The target was ribonuclease VapC9 from Archaeoglobus fulgidus.

Target sequence: MEADRGRNNKVRCAVVDTNVLMYVYLNKADVVGQLREFGFSRFLITASVKRELEKLEMSLRGKEKVAARFALKLLEHFEVVETESEGDPSLIEAAEKYGCILITNDKELKRKAKQRGIPVGYLKEDKRVFVELLD

Starting minibinder sequence: QFHFPEHRREFYRAAREMMLELVPESNNPEEYRREFERAVAAGPSFVEMMDLLDRAAEIHEREEAARRAAQ

Every structure and binding effect described here was computed rather than measured.

## Round 1

The binder received leucine in place of Glu6 and serine in place of Arg9. Glu6, in a loop, had only grazed target Arg36, while Arg9, in helix 1, had held a like charge near it. The result was predicted to bind more loosely than the starting design, which remained the running best.

Leu6 lay against target Val32, Leu74 and His77, and Ser9 made no lasting contact. Binder Arg8 lost its salt bridge to target Asp30, so accommodating the leucine may have unsettled the loop.

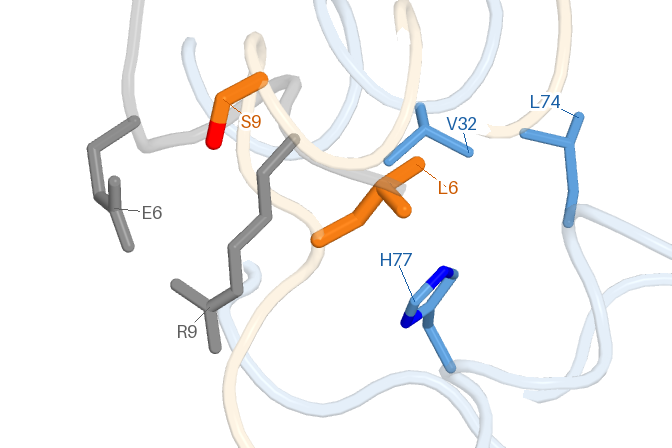
Leucine in place of Glu6 and serine in place of Arg9, with the old binder laid onto the new pose, old side chains gray, new ones orange and target Val32, Leu74 and His77 blue. The close-ups each come from a single predicted structure, whose polar contacts are dashed; only those that persist from model to model count as bonds in the text.

## Round 2

Helix 3 took tyrosine in place of Asp54, which had hydrogen-bonded to target Tyr25, and valine in place of Ala57, which had touched target Val66. In this mutant, predicted binding was greatly enhanced, and it became the running best.

Tyr54 hydrogen-bonded to the backbone of target Tyr25 and rested against Tyr25 and Lys28, while Val57 stayed on target Val66. Longer reach at position 54 or fuller hydrophobic packing at 57 could explain the gain, but neither mutation was tested alone.

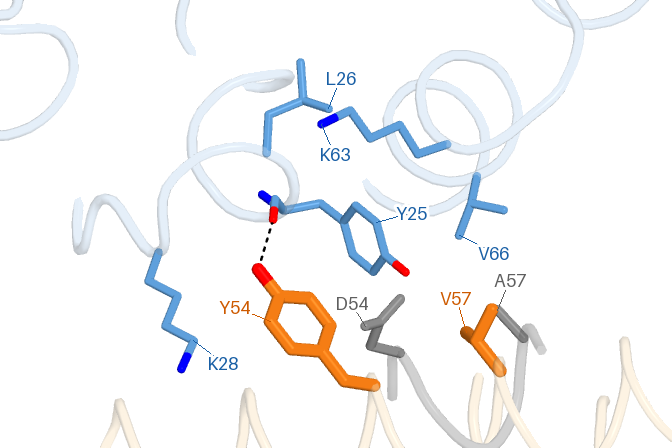
Tyrosine in place of Asp54 and valine in place of Ala57, with target Tyr25, Lys28 and Val66.

## Round 3

Tyrosine went in place of both His7 and Phe46. In the binder's loop, His7 had contacted target Gly33, Arg36 and Glu37; in helix 3, Phe46 had covered target Val24 and the loop of Lys28, Ala29 and Asp30. With both tyrosines, the modelled complex seemed far more loosely bound than the running best, and they were dropped.

Tyr7 lacked the histidine's hydrogen bonds. Tyr46 hydrogen-bonded to the target loop's backbone but left Val24 and Ala29. Either loss may have outweighed the new bonds.

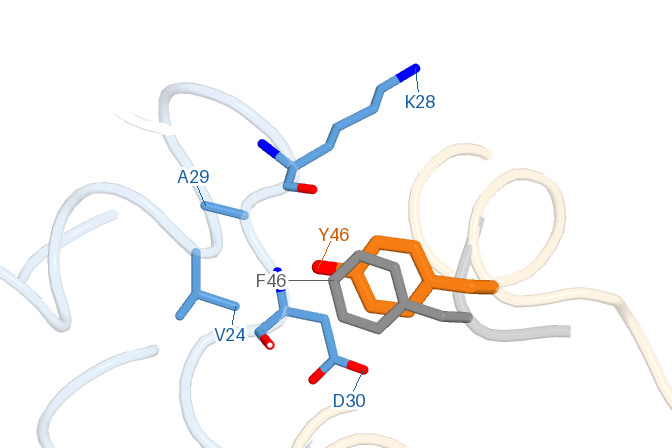
Tyrosine in place of Phe46, with target Val24, Lys28, Ala29 and Asp30.

## Round 4

Histidine was evaluated in place of Phe46, the binder's ring over target Val24 and the adjoining loop. The result was predicted to be about as tight a binder as the running best, which was retained.

His46 kept target Lys28 and Asp30 but not Val24 or Ala29. This suggested that a flat ring of similar size sufficed, and that those two hydrophobic contacts were dispensable.

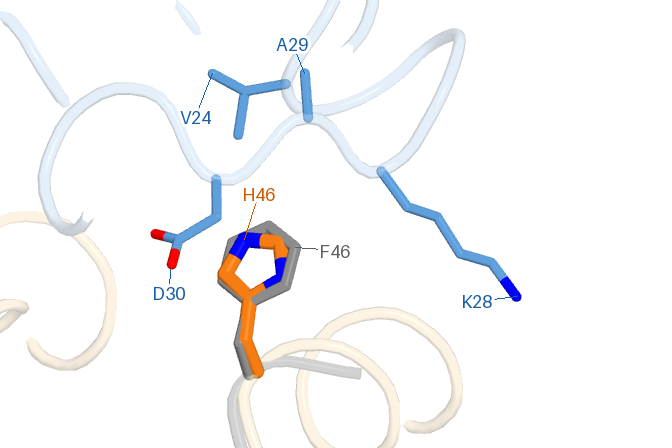
Histidine in place of Phe46, with target Val24, Lys28, Ala29 and Asp30.

## Round 5

Helix 3 received asparagine in place of Phe46 and glutamine in place of Met50. Beside the ring on the target loop, Met50 had lain across target Val24, Tyr25 and Lys28. This mutant's predicted binding was greatly diminished, and the running best stood.

The binder could not be placed reliably, so no new contacts could be read. Two polar amides probably made poor substitutes for neighbouring hydrophobic side chains.

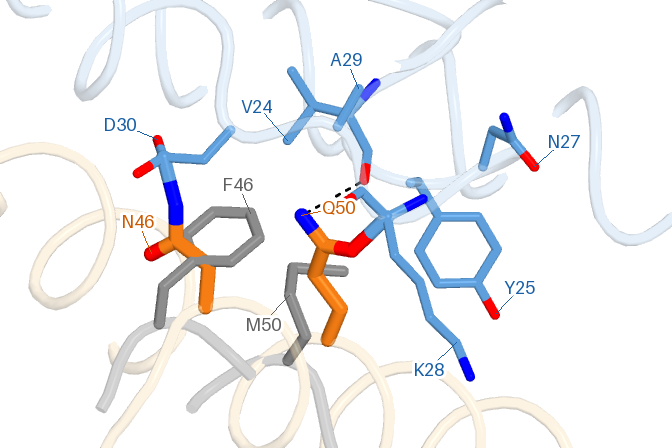
Asparagine in place of Phe46 and glutamine in place of Met50, with target Val24, Tyr25, Lys28 and Asp30.

## Round 6

The mutations were serine in place of Phe11, which had reached from helix 1 to target Val24 and Phe70, and glutamate in place of Tyr54, the partner of target Tyr25 and Lys28. With these, the modelled complex seemed more loosely bound than the running best, and neither was kept.

Ser11 hydrogen-bonded to target Asp30, abandoning the hydrophobic patch. Glu54 still touched target Tyr25 and formed a salt bridge with Lys28. Lost nonpolar packing at position 11 was a plausible cost, though it was not isolated.

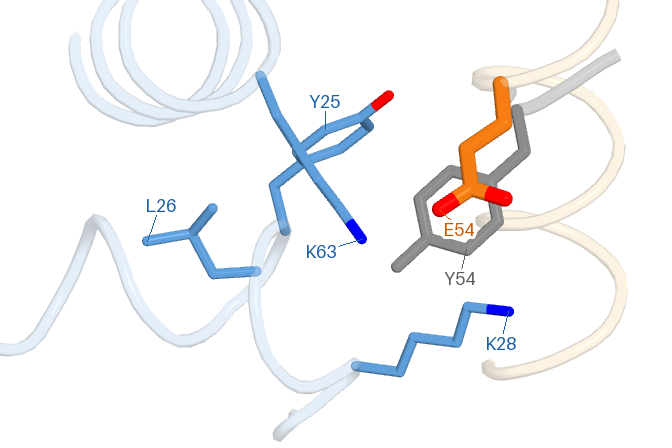
Glutamate in place of Tyr54, with target Tyr25, Leu26 and Lys28.

## Round 7

Arginine was evaluated in place of Tyr54, whose ring had rested on target Tyr25 and Lys28. The resulting binder was predicted to be looser than the running best and was set aside.

Arg54 kept both contacts and the hydrogen bond to the target backbone. However, it brought a positive charge close to target Lys28, making repulsion the likely penalty.

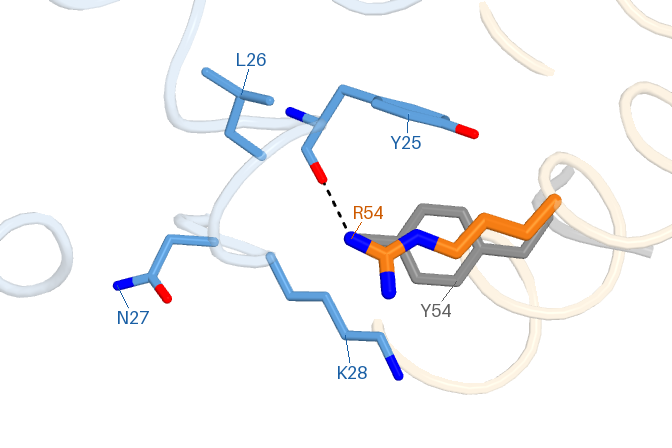
Arginine in place of Tyr54, with target Tyr25 through Lys28.

## Round 8

Helix 1 took alanine in place of Arg13, which had leaned on target His77. The mutant's predicted binding was essentially preserved, and the running best was unchanged.

Ala13 still touched target His77, so the arginine's length and charge apparently added little.

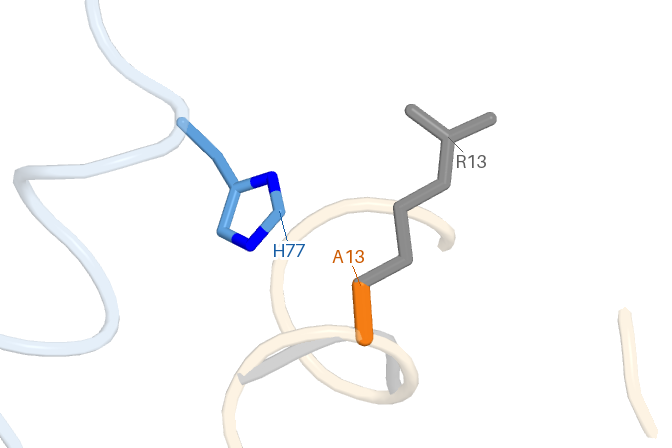
Alanine in place of Arg13, with target His77.

## Round 9

The binder received threonine in place of Phe46 and valine in place of Met50. Together, the old residues had covered target Val24, Tyr25 and Lys28 through Asp30. With the replacements, the modelled complex seemed more loosely bound, and the running best stood.

Thr46 only brushed target Asp30, while Val50 held target Tyr25 and Lys28 but missed Val24. These short, branched side chains probably could not span the same surface.

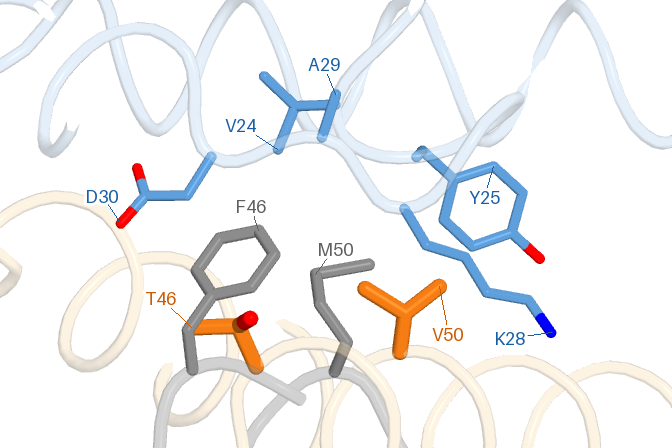
Threonine in place of Phe46 and valine in place of Met50, with target Val24, Tyr25, Lys28 and Asp30.

## Round 10

Under evaluation were valine in place of Phe11 and alanine in place of Pro24, both in helix 1. Phe11 had contacted target Val24 and Phe70, while Pro24 had no stable partner on the target. The result was predicted to be a slightly tighter binder and became the running best.

Val11 sat against target Phe70 and Leu74, and binder Met50 also reached Phe70. A compact hydrophobic residue may have fitted better, or removing proline may have steadied the helix.

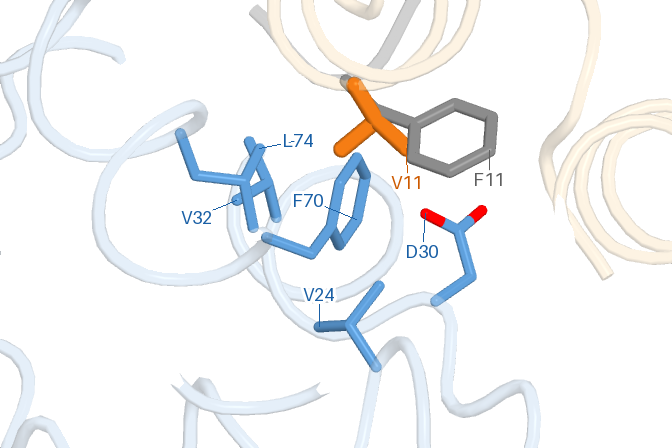
Valine in place of Phe11, with target Val24, Phe70 and Leu74.

## Round 11

Helix 1 received phenylalanine in place of Ala14 and threonine in place of Glu17. Ala14 had sat among target Phe70, Lys73 and Leu74, and Glu17 near the like-charged target Glu76. In this mutant, predicted binding fell far below that of the running best, and the pair was dropped.

Phe14 added target His77, while Thr17 had no lasting contact. Binder Glu10 lost its salt bridge to target Arg36, and binder Val11 and Arg13 lost packing contacts. The large ring probably displaced the helix from a site where alanine had fitted closely, although the threonine may have contributed.

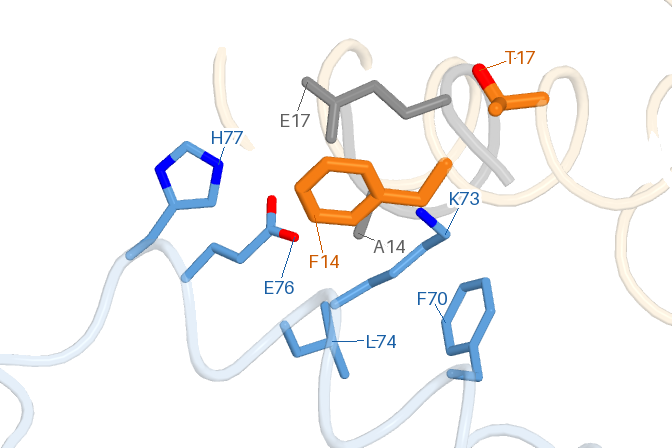
Phenylalanine in place of Ala14 and threonine in place of Glu17, with target Phe70, Lys73, Leu74, Glu76 and His77.

## Round 12

Helix 3 took glutamate in place of Tyr54, which had engaged target Tyr25 and Lys28, and leucine in place of Ile59, which had no regular target contact. With both, the modelled complex seemed about as tightly bound as the running best, which was retained.

Leu59 stayed out of the interface. Glu54 still touched target Tyr25, and its salt bridge to target Lys28 may have offset the lost backbone hydrogen bond.

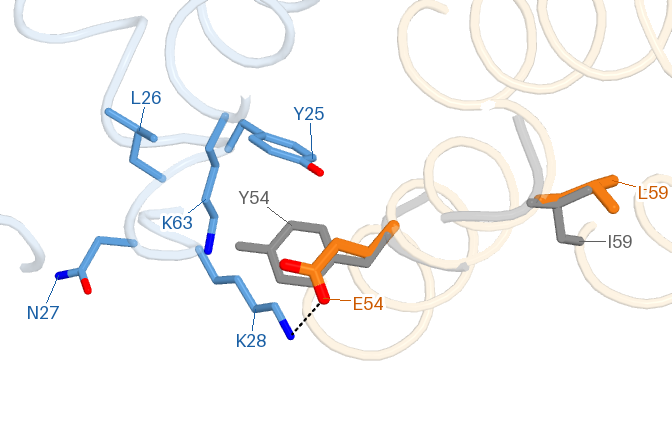
Glutamate in place of Tyr54 and leucine in place of Ile59, with target Tyr25, Lys28 and Lys63.

## Round 13

Glutamate in place of Tyr54, opposite target Tyr25 and Lys28, was next paired with valine in place of Phe2, a loop residue with no steady hold on the target. The resulting binder was predicted to be about as tight as the running best and was not adopted.

Val2 remained unengaged, and Glu54 again paired with target Lys28. This tolerance for glutamate pointed toward Ser11 as the liability in round 6, though the backgrounds differed.

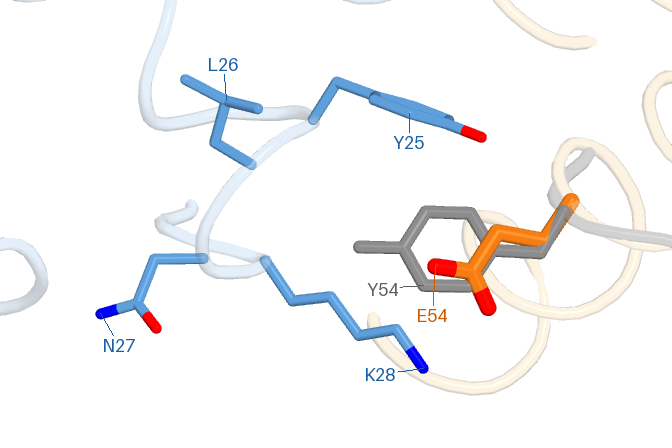
Glutamate in place of Tyr54, with target Tyr25 through Lys28.

## Round 14

Helix 3 received asparagine in place of Asp51, which had formed a salt bridge with target Lys28. The mutant's predicted binding was roughly preserved, and the running best kept its aspartate.

Asn51 hydrogen-bonded to the same lysine, suggesting that a neutral polar partner could serve here.

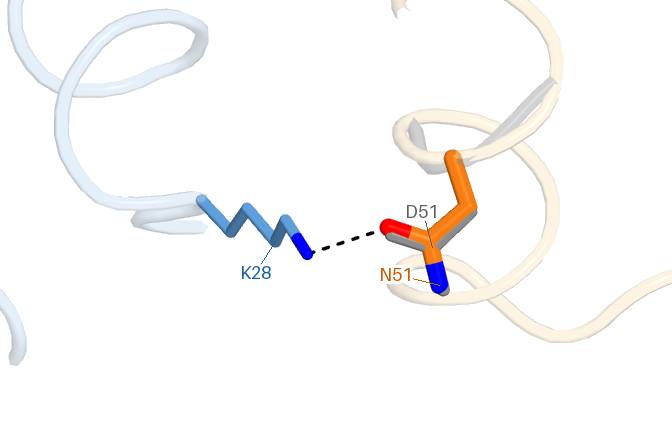
Asparagine in place of Asp51, with target Lys28.

## Round 15

The mutations were methionine in place of Leu20, a helix 1 residue without a regular target partner, and glutamate in place of Tyr54, which had lain on target Tyr25 and Lys28. With these, the modelled complex seemed about as tightly bound, and the running best stood.

Met20 found no partner either. Glu54 held only the salt bridge to target Lys28, so charge pairing apparently could compensate even without packing against Tyr25.

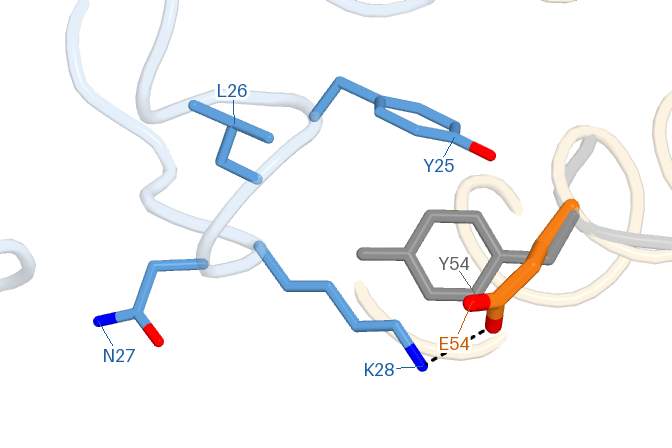
Glutamate in place of Tyr54, with target Tyr25, Leu26, Asn27 and Lys28.

## Round 16

Serine was evaluated in place of Arg8, the binder loop residue that had formed a salt bridge with target Asp30. The result was predicted to be a slightly tighter binder and became the running best.

Ser8 hydrogen-bonded to target Asp30. Binder His7 gained a backbone-to-backbone hydrogen bond with target Gly33, and binder Val11 reached target Val24. The smaller side chain may have let the loop settle closer.

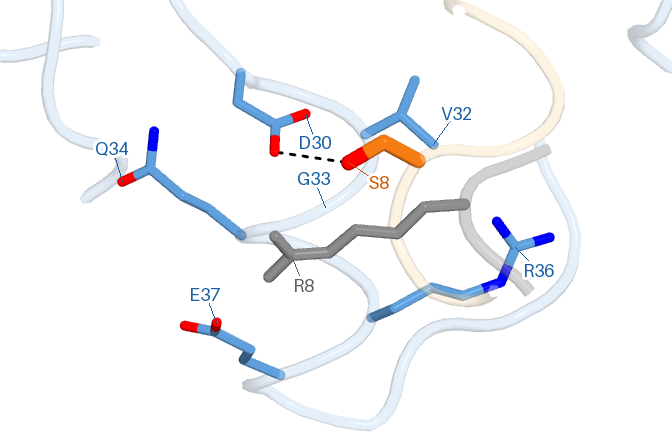
Serine in place of Arg8, with target Asp30, Gly33 and Arg36.

## Round 17

Helix 1 took tryptophan in place of Ala15, which had touched target Phe70. In this mutant, predicted binding was largely preserved, and the running best was unchanged.

Trp15 also lay against target Phe70. Some contacts appeared elsewhere, but the loop's hydrogen bonds to target Gly33 and Asp30 disappeared, so gains and losses may have cancelled.

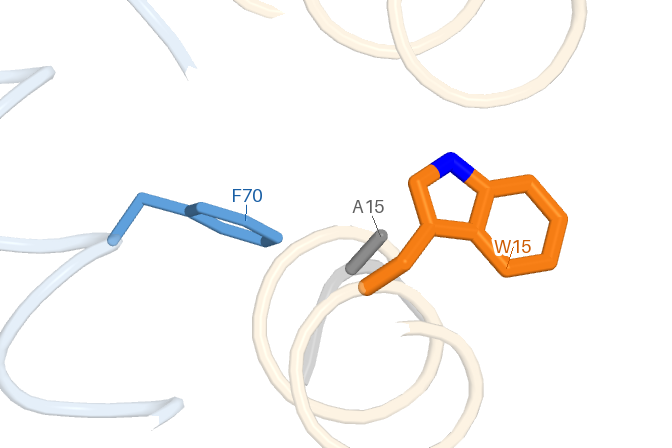
Tryptophan in place of Ala15, with target Phe70.

## Round 18

Helix 1 received proline in place of Glu10 and leucine in place of Val11. Glu10 had formed a salt bridge with target Arg36 and touched Phe43 and His77; Val11 had nestled among target Val24, Val32, Phe70 and Leu74. With this pair, the modelled complex seemed more loosely bound, and the running best stood.

Pro10 touched target Arg36 and His77 but offered no charge, and Leu11 kept only target Leu74. The preceding binder loop also lost hydrogen bonds. The missing salt bridge, a poorer fit for leucine, or both could have been responsible.

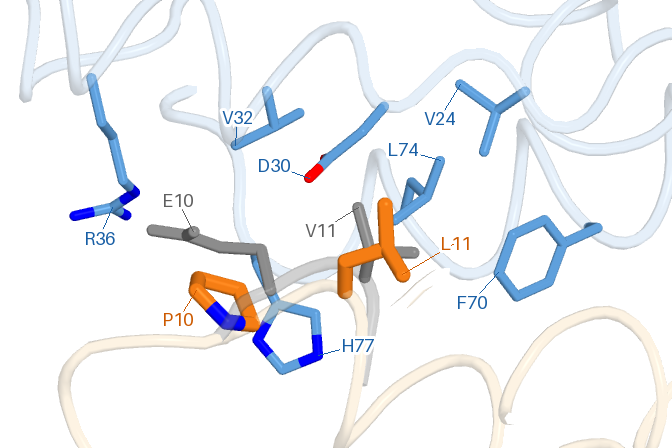
Proline in place of Glu10 and leucine in place of Val11, with target Val24, Val32, Arg36, Phe70, Leu74 and His77.

## Overall best

The round 16 design ranked highest and was predicted to bind far more tightly than the start. It carried Tyr54 and Val57 from round 2, Val11 and Ala24 from round 10, and Ser8 from round 16.

Final sequence: QFHFPEHSREVYRAAREMMLELVAESNNPEEYRREFERAVAAGPSFVEMMDLLYRAVEIHEREEAARRAAQ

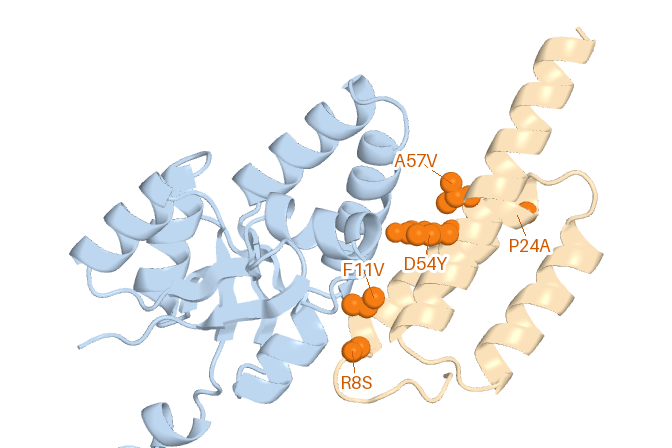
The whole final complex, with the target pale blue, the binder pale orange and side chains that differ from the start as orange spheres.

## What the predictions favored

Along binder helix 1, the predictions favored compact hydrophobic residues, Val11 and Ala14, against target Phe70 and Leu74, with binder Met18 also on Phe70. Salt bridges flanked this patch, from Glu10 to target Arg36 and from Glu21 to target Arg69 and Lys73, although Met18 and Glu21 were never varied. In the preceding loop, His7 lay along target Gly33, and a small polar residue at position 8 was slightly preferred opposite target Asp30. Positions 13 and 15 tolerated large changes in size.

Along helix 3, they favored phenylalanine or histidine at 46 over the target loop, methionine at 50 across target Val24 and Tyr25, and aspartate or asparagine at 51 beside target Lys28. The largest predicted gain came with Tyr54 and Val57 together, and glutamate served about as well at 54.

The clearest thing to avoid was a positive charge at 54, next to target Lys28. Paired mutations also argued, less decisively, against serine at 11, bulk at 14, proline at 10 with leucine at 11, leucine at 6 with serine at 9, tyrosines at both 7 and 46, and short or amide side chains at both 46 and 50.